# Antibody design against the YafY regulator

The target was the putative DNA-binding transcriptional regulator YafY from Nocardioidaceae.

Target sequence: MDVVVNEARLNRTVLLTARESDGSTETREVEPYSIRPGAAGKPDRLFAYCLQRASIRSWHLVNLISAEATGNPFEPRWAVEL

Starting antibody Fv, numbered sequentially along each chain: VH: QVQLQESGPGLVKPSETLSLTCTVSGGSFNSLNVNYGWIRQPPGKGLEWIGSITPRGIAIYNPSLKSRVTISVDTSKNQFSLKMNSMTAADTAVYYCARLYFKLPPINSPKVVDYFKYWGQGTLVTVSS VL: QSALTQPPSVSGAPGQRVAISCTGSSARIGDDNSAHWYQQLPRTAPKLLIYGNSKRPSGVPDRFSGSQSGTSASLVITGLQPEDEADYFCQSYDDSLDLGVFGTGTKVTVL

Folding the sequences together gives this model.
Amino acid sequence: MDVVVNEARLNRTVLLTARESDGSTETREVEPYSIRPGAAGKPDRLFAYCLQRASIRSWHLVNLISAEATGNPFEPRWAVEL
Amino acid sequence: QVQLQESGPGLVKPSETLSLTCTVSGGSFNSLNVNYGWIRQPPGKGLEWIGSITPRGIAIYNPSLKSRVTISVDTSKNQFSLKMNSMTAADTAVYYCARLYFKLPPINSPKVVDYFKYWGQGTLVTVSS
Amino acid sequence: QSALTQPPSVSGAPGQRVAISCTGSSARIGDDNSAHWYQQLPRTAPKLLIYGNSKRPSGVPDRFSGSQSGTSASLVITGLQPEDEADYFCQSYDDSLDLGVFGTGTKVTVL
Repeated sequence: MDVVVNEARLNRTVLLTARESDGSTETREVEPYSIRPGAAGKPDRLFAYCLQRASIRSWHLVNLISAEATGNPFEPRWAVEL
Repeated sequence: QVQLQESGPGLVKPSETLSLTCTVSGGSFNSLNVNYGWIRQPPGKGLEWIGSITPRGIAIYNPSLKSRVTISVDTSKNQFSLKMNSMTAADTAVYYCARLYFKLPPINSPKVVDYFKYWGQGTLVTVSS
Repeated sequence: QSALTQPPSVSGAPGQRVAISCTGSSARIGDDNSAHWYQQLPRTAPKLLIYGNSKRPSGVPDRFSGSQSGTSASLVITGLQPEDEADYFCQSYDDSLDLGVFGTGTKVTVL
């Protein structure tokens, strides 16, 4: 989480690795924007623009495995709220 | 108001390549929260998403069509285009261009929101010998 | 690529309530993805009717409402009017394909 917050504040992308529901892992390059509380009893979520999907996506924080700085700048689409 | 207009031939011979262009007017073509898509509808049937492209030129394709589809963008003309090779009678359809919007959801909304807000009027493409 | 499942048709008399279901796997309609709805009048382009499961764009009457539960979404039309006779399509995303998917479509007939 520190990497996500620090790089987002610098307008730099992050390689985000997360566990899927089937136990597999996926790595996505993302522009991080916001952490939102989950609905009643659900985990908090990271909302970020996913370059592979070319759109917004969210991740449950408990499913995040790792985050790596890429050094790649991004132009913010929304205010970074991290 | 954003408007989209398809242009291109209405008749294509079998095995040849379809080429369509969509011109976008009103609003900002390069907005960071939009993409551009191509959707088709065979007569009397449902909608099929062909693919989409970001204003910066990154395209995403329907895997069933990917081998014969290319989507491109020309930001200097506020246009994006569809090429589809090896056309057959099964490709006869109305072809729509559309502007896809996505946004950071409100604080208490846990779900991703991405939808086609503006559509062109559609152009019928008939594949016939 | 499989489409989201909708009933082929529904009907109602003017003033009645009709509901249209849109059903898919959890990868398409579930925790992460919203459903959207389009109205297509005869020989016209689709028009956005509902987005983000339940939100109406400006100009869409409040007799149209949407909701999502589990792997299904629903569009409800109350106070059915003759001009509501159209085809209705749901749309969502398939996370495994990073691609959107449309429903099979529902024809609404006003009796």

All structures and outcomes here were computed, and none was confirmed by experiment.

## The heavy-chain CDR-H3 loop

The first design put leucine in place of heavy-chain Pro110, whose backbone hydrogen-bonded to target Arg45. Predicted binding improved, making this the running best. Leucine lay against target Gly38 and Ala39, and heavy-chain Val112 gained contact with target Phe47. The longer nonpolar side chain probably covered surface that proline could not reach.

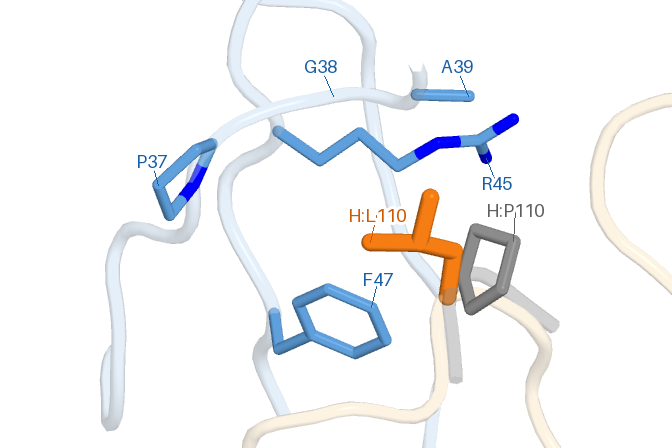
Leucine (orange) in place of heavy-chain Pro110 (gray), with target residues including Gly38, Ala39 and Arg45 in blue. The close-ups each come from a single predicted structure, whose polar contacts are dashed; the text counts only contacts that most of the models share.

Next came glutamate in place of heavy-chain Lys103, which only grazed target Ile56 and Trp78. This neither helped nor hurt modelled binding, and was not kept. Glutamate was equally peripheral, which may explain why reversing the charge mattered little.

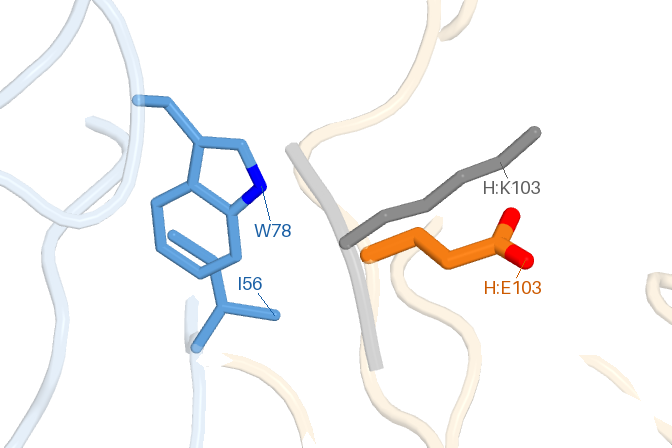
Glutamate in place of heavy-chain Lys103, with target Ile56 and Trp78.

One design combined glutamate in place of heavy-chain Leu104, phenylalanine in place of heavy-chain Leu110, glycine in place of light-chain Ser26 and arginine in place of light-chain Tyr93. On the target, Leu104 had touched Tyr33, Phe47, Ile56 and Trp78, Leu110 had touched Gly38 and Ala39, and Tyr93 had met Arg53; Ser26 had no steady partner.

Predicted affinity fell sharply. Glu104 formed a salt bridge with target Arg36 but kept only Trp78 of its old partners, Phe110 rested on target Arg45, and Arg93 brought positive charge near target Arg53. Lost hydrophobic contact and repulsion were plausible causes, though they could not be separated.

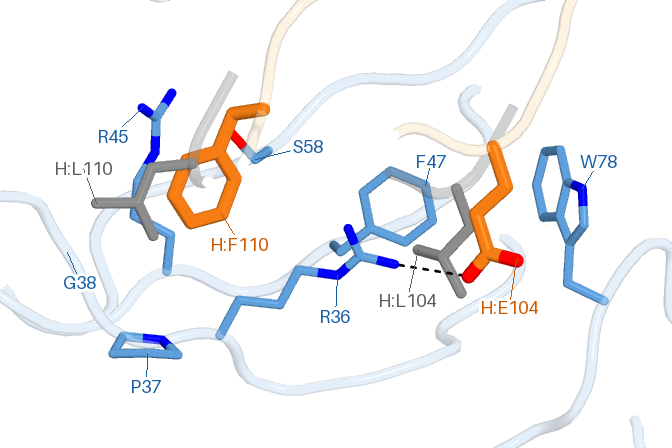
Glutamate and phenylalanine in place of heavy-chain Leu104 and Leu110, with target Arg36, Arg45, Phe47 and Trp78.

## Light-chain CDR-L1 and neighbouring heavy-chain loops

With proline in place of light-chain Asp31, which made a backbone hydrogen bond to target Arg45, the antibody was predicted to bind worse. The bond disappeared, as did the contact between heavy-chain Val112 and target Phe47. Proline's rigid ring may have distorted the loop.

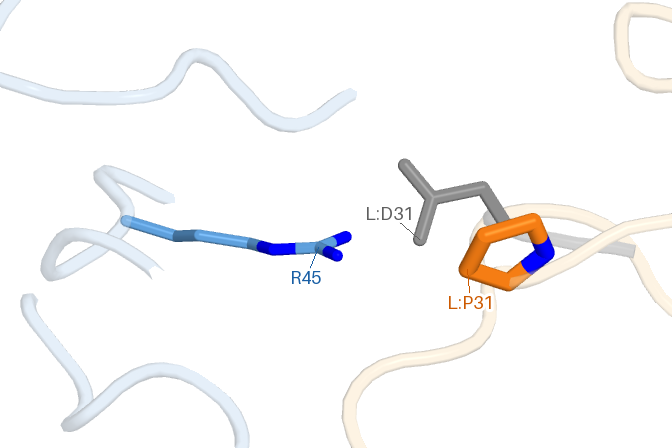
Proline in place of light-chain Asp31 near target Arg45, with the old binder laid onto the new pose.

Methionine in place of heavy-chain Val112, which touched target Phe47, Ile56 and Arg57, left computed binding about the same. Methionine exchanged Phe47 for target Ser58, apparently an even trade.

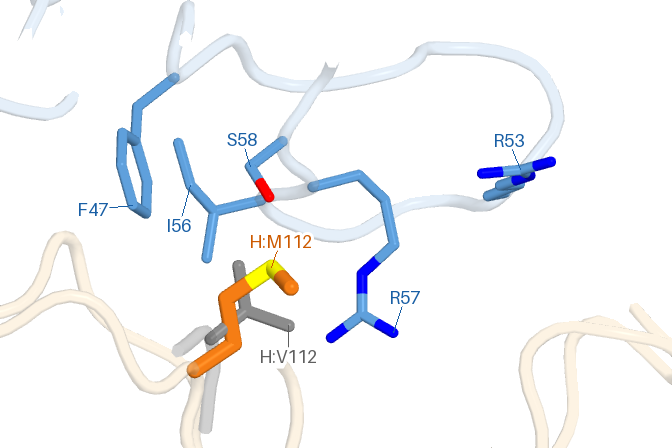
Methionine in place of heavy-chain Val112, with target Phe47, Ile56, Arg57 and Ser58.

Another design placed proline, threonine and proline in place of heavy-chain Ile107, Val112 and Val113, respectively, and glutamate in place of light-chain Asp31. Ile107 had leaned on target Arg36 and Val113 had skimmed target Ile56, while Val112 and Asp31 had the contacts just described.

Predicted affinity stayed about level, and the running best stood. Thr112 kept valine's partners, and Glu31 made salt bridges with target Lys42 and Arg45 and a hydrogen bond to target His60. Both prolines made little or no contact, so gains and losses may have cancelled.

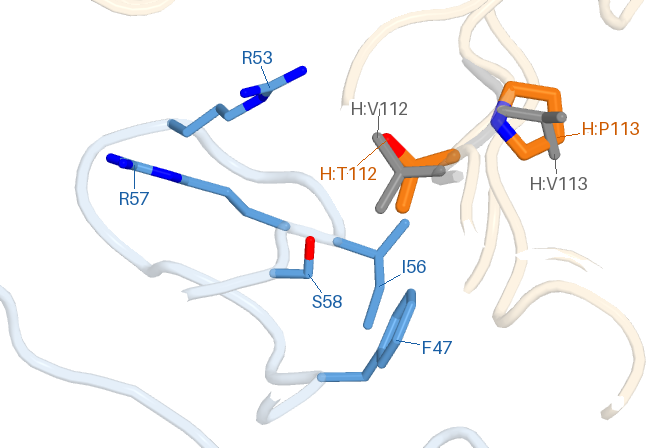
Threonine and proline in place of heavy-chain Val112 and Val113, with target Phe47, Ile56 and Arg57.

The following design had lysine in place of heavy-chain Ile58, which had no steady target contact. It also revisited glutamate in place of heavy-chain Lys103, proline in place of heavy-chain Ile107 and glutamate in place of light-chain Asp31, removing residues near target Ile56 and Trp78, Arg36, and Arg45, respectively.

It was predicted to bind better and became the running best, with all four mutations carried forward. Glu31 lay against target Arg45 and formed a salt bridge, Lys58 brushed target Leu51 and Gln52, and Glu103 and Pro107 made only faint contact. No single mutation could be credited.

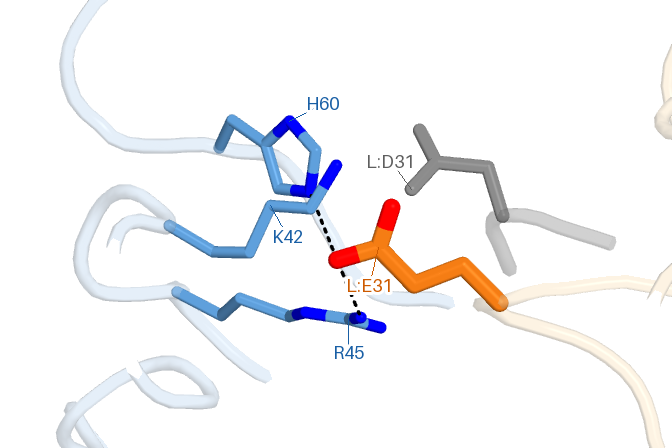
Glutamate in place of light-chain Asp31, with target Lys42, Arg45 and His60.

## CDR-H3 beside target Phe47 and Arg57

Leucine was then tried in place of heavy-chain Val112, still against target Phe47, Ile56 and Arg57. It helped modelled binding and joined the running best. Leucine kept those partners, while target Arg57 gained a salt bridge from heavy-chain Asp114 and a hydrogen bond from light-chain Asn33. Heavy-chain Leu110 gained target Arg36 but lost Ala39 and a backbone bond to Arg45, and light-chain Tyr93 left target Arg53. The larger branched side chain probably filled the site better and resettled its neighbours.

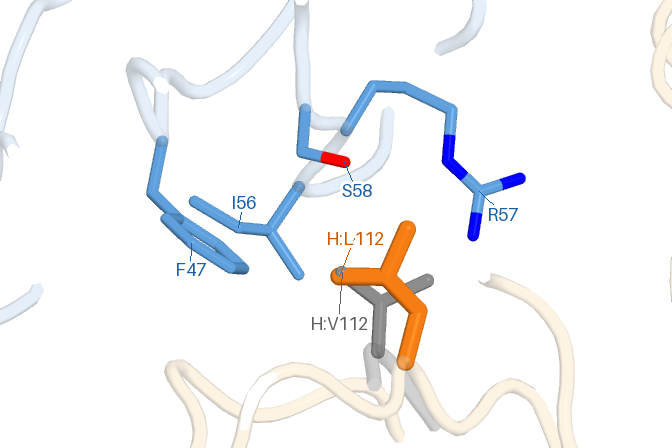
Leucine in place of heavy-chain Val112, with target Phe47, Ile56 and Arg57.

With glutamine in place of heavy-chain Leu112, which covered that same patch, predicted affinity went down. Glutamine hydrogen-bonded to target Ser58 but left Phe47 and Ile56, and light-chain Asn33 lost its bond to target Arg57. The new polar bonds apparently did not repay these losses.

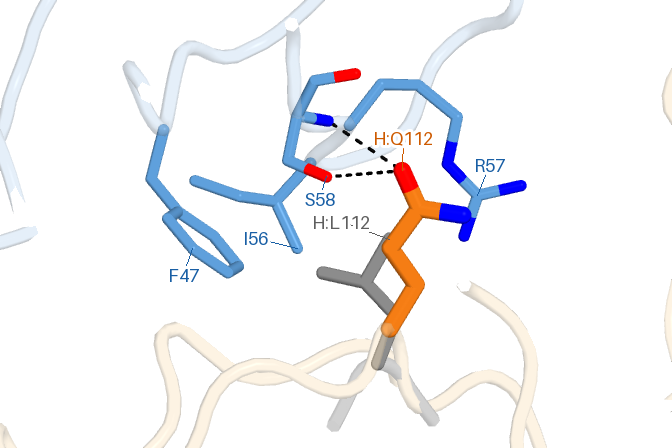
Glutamine in place of heavy-chain Leu112, with target Phe47, Ile56, Arg57 and Ser58.

## Contacts across the heavy-chain loops

Arginine, tryptophan and arginine went in place of heavy-chain Lys58, Leu104 and Pro106, respectively, with glutamate in place of light-chain Asp98. Lys58 had touched target Gln52, and Leu104 the hydrophobic patch around target Phe47. Pro106 had made a backbone hydrogen bond to target Arg36, and Asp98 salt bridges with target Arg28 and Arg53.

The antibody was predicted to bind far worse, and could not be placed reliably on the target. Crowding by tryptophan or repulsion near target Arg36 was conceivable, but no contacts were available to judge.

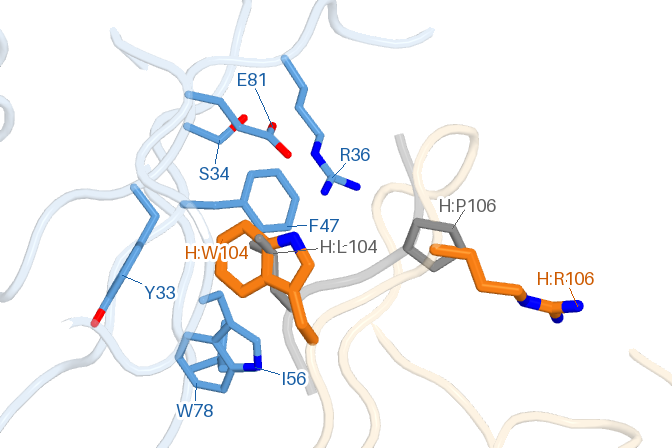
Tryptophan and arginine in place of heavy-chain Leu104 and Pro106, with target Tyr33, Arg36, Phe47 and Trp78.

A design confined to the heavy chain had tryptophan in place of Asn35, asparagine in place of Arg56, glutamate in place of Pro106 and glutamine in place of Pro107. Asn35 had hydrogen-bonded to the backbone of target Ala54, Arg56 had paired with target Glu75, and the prolines had adjoined target Arg36. Modelled binding suffered greatly. The complex was too uncertain to interpret, leaving the cause unresolved.

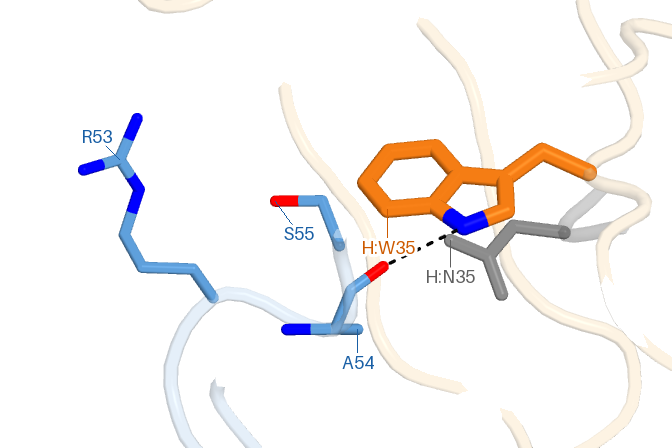
Tryptophan in place of heavy-chain Asn35, with target Arg53, Ala54 and Ser55.

Isoleucine alone in place of heavy-chain Asn35, the partner of target Ala54, lowered predicted affinity steeply. Isoleucine cannot make that side-chain hydrogen bond and hardly reached Ala54. Heavy-chain Asp114 also lost its bonds to target Ser55 and Arg57, although light-chain Glu31 gained a salt bridge with target Lys42. Asn35 therefore seemed to help position the surrounding interface.

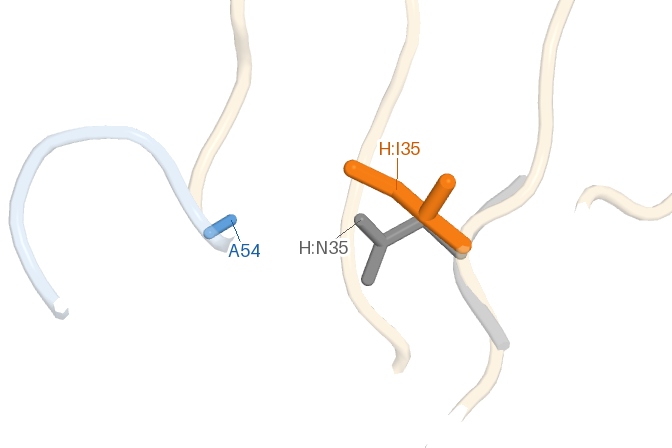
Isoleucine in place of heavy-chain Asn35, with target Ala54.

With valine in place of heavy-chain Leu104, which nestled among target Tyr33, Phe47, Ile56 and Trp78, the antibody was expected to bind much worse. Valine retained Ile56 and Trp78 but lost both other aromatic rings. Being nonpolar was apparently insufficient without leucine's reach.

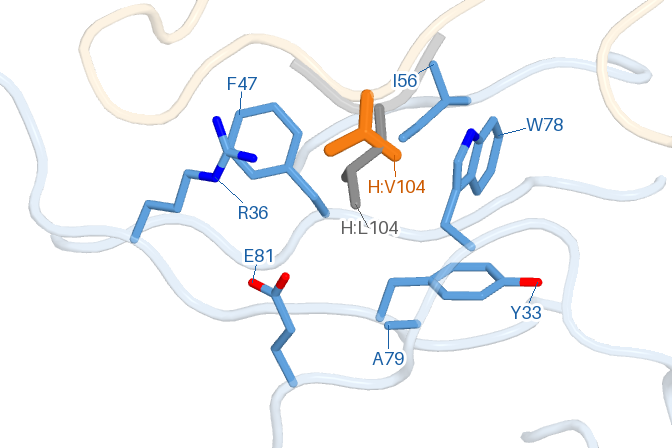
Valine in place of heavy-chain Leu104, with target Tyr33, Phe47, Ile56 and Trp78.

## Charged contacts in CDR-L1 and CDR-H2

Histidine went in place of light-chain Glu31, which had a salt bridge with target Arg45 and a hydrogen bond to target His60. Computed binding was essentially unaffected, and Glu31 stayed. Histidine found no steady partner, but light-chain Asp32 gained a hydrogen bond to target Ser58, perhaps compensating.

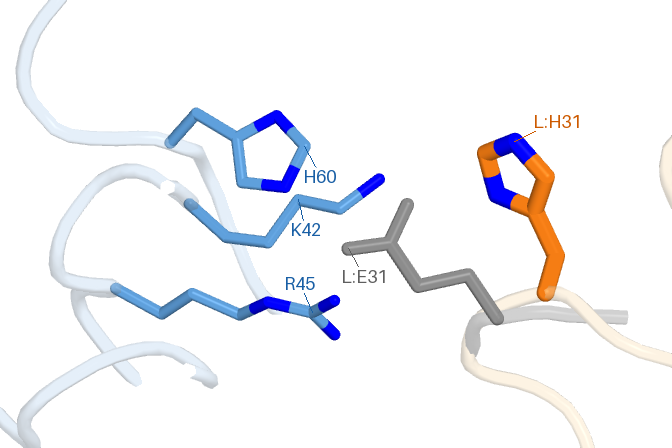
Histidine in place of light-chain Glu31, with target Lys42, Arg45 and His60.

Alanine in place of the same Glu31 also left predicted affinity about the same and was not kept. Contact with target Arg45 and His60 vanished, and the Asp32 bond reappeared. The glutamate thus seemed dispensable, suggesting that proline's earlier penalty came from backbone constraints.

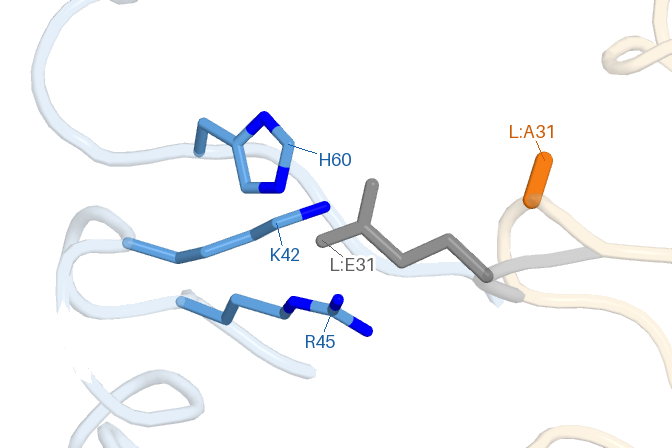
Alanine in place of light-chain Glu31, with target Lys42, Arg45 and His60.

Asparagine in place of heavy-chain Arg56, which paired with target Glu75 but sat near target Arg77, was predicted to bind about equally well and was not adopted. Asparagine made no steady contact, and light-chain Glu31 lost its bond to target His60. Removing an attraction and a repulsion together may have balanced out.

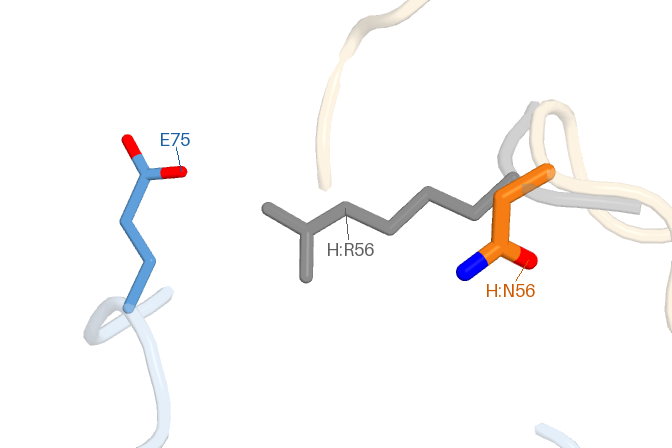
Asparagine in place of heavy-chain Arg56, with target Glu75.

## What the target favored

The best design carried heavy-chain Lys58, Glu103, Pro107, Leu110 and Leu112, and light-chain Glu31. It was predicted to bind far better than the starting antibody, with a confidently modelled interface.

Its sequence: VH: QVQLQESGPGLVKPSETLSLTCTVSGGSFNSLNVNYGWIRQPPGKGLEWIGSITPRGKAIYNPSLKSRVTISVDTSKNQFSLKMNSMTAADTAVYYCARLYFELPPPNSLKLVDYFKYWGQGTLVTVSS VL: QSALTQPPSVSGAPGQRVAISCTGSSARIGEDNSAHWYQQLPRTAPKLLIYGNSKRPSGVPDRFSGSQSGTSASLVITGLQPEDEADYFCQSYDDSLDLGVFGTGTKVTVL

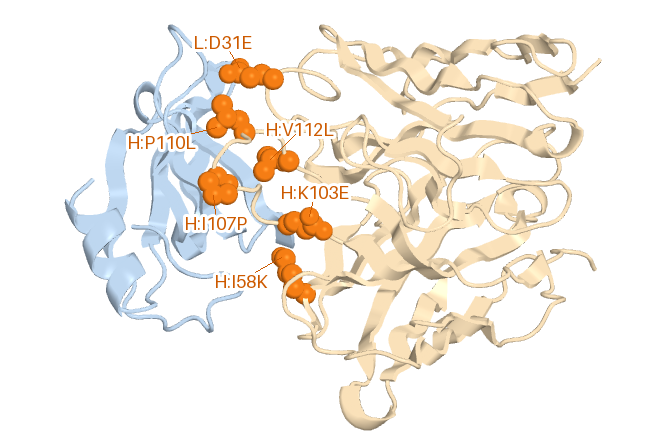
The final complex, with the target pale blue, the binder pale orange and side chains differing from the start as orange spheres.

The predictions favored leucines at heavy-chain positions 104, 110 and 112, surrounding target Phe47, with Leu104 also reaching target Tyr33, Ile56 and Trp78. They also favored heavy-chain Asn35, whose amide bonded to the backbone of target Ala54. Heavy-chain Asp114 and light-chain Asp32 and Asp98 complemented target arginines, though none was tested alone.

The changes to avoid, by these predictions, were shortening heavy-chain Leu104, putting glutamine at heavy-chain 112, removing the Asn35 amide and placing proline at light-chain 31. Salt bridges from heavy-chain Arg56 and light-chain Glu31 could each be given up at little modelled cost.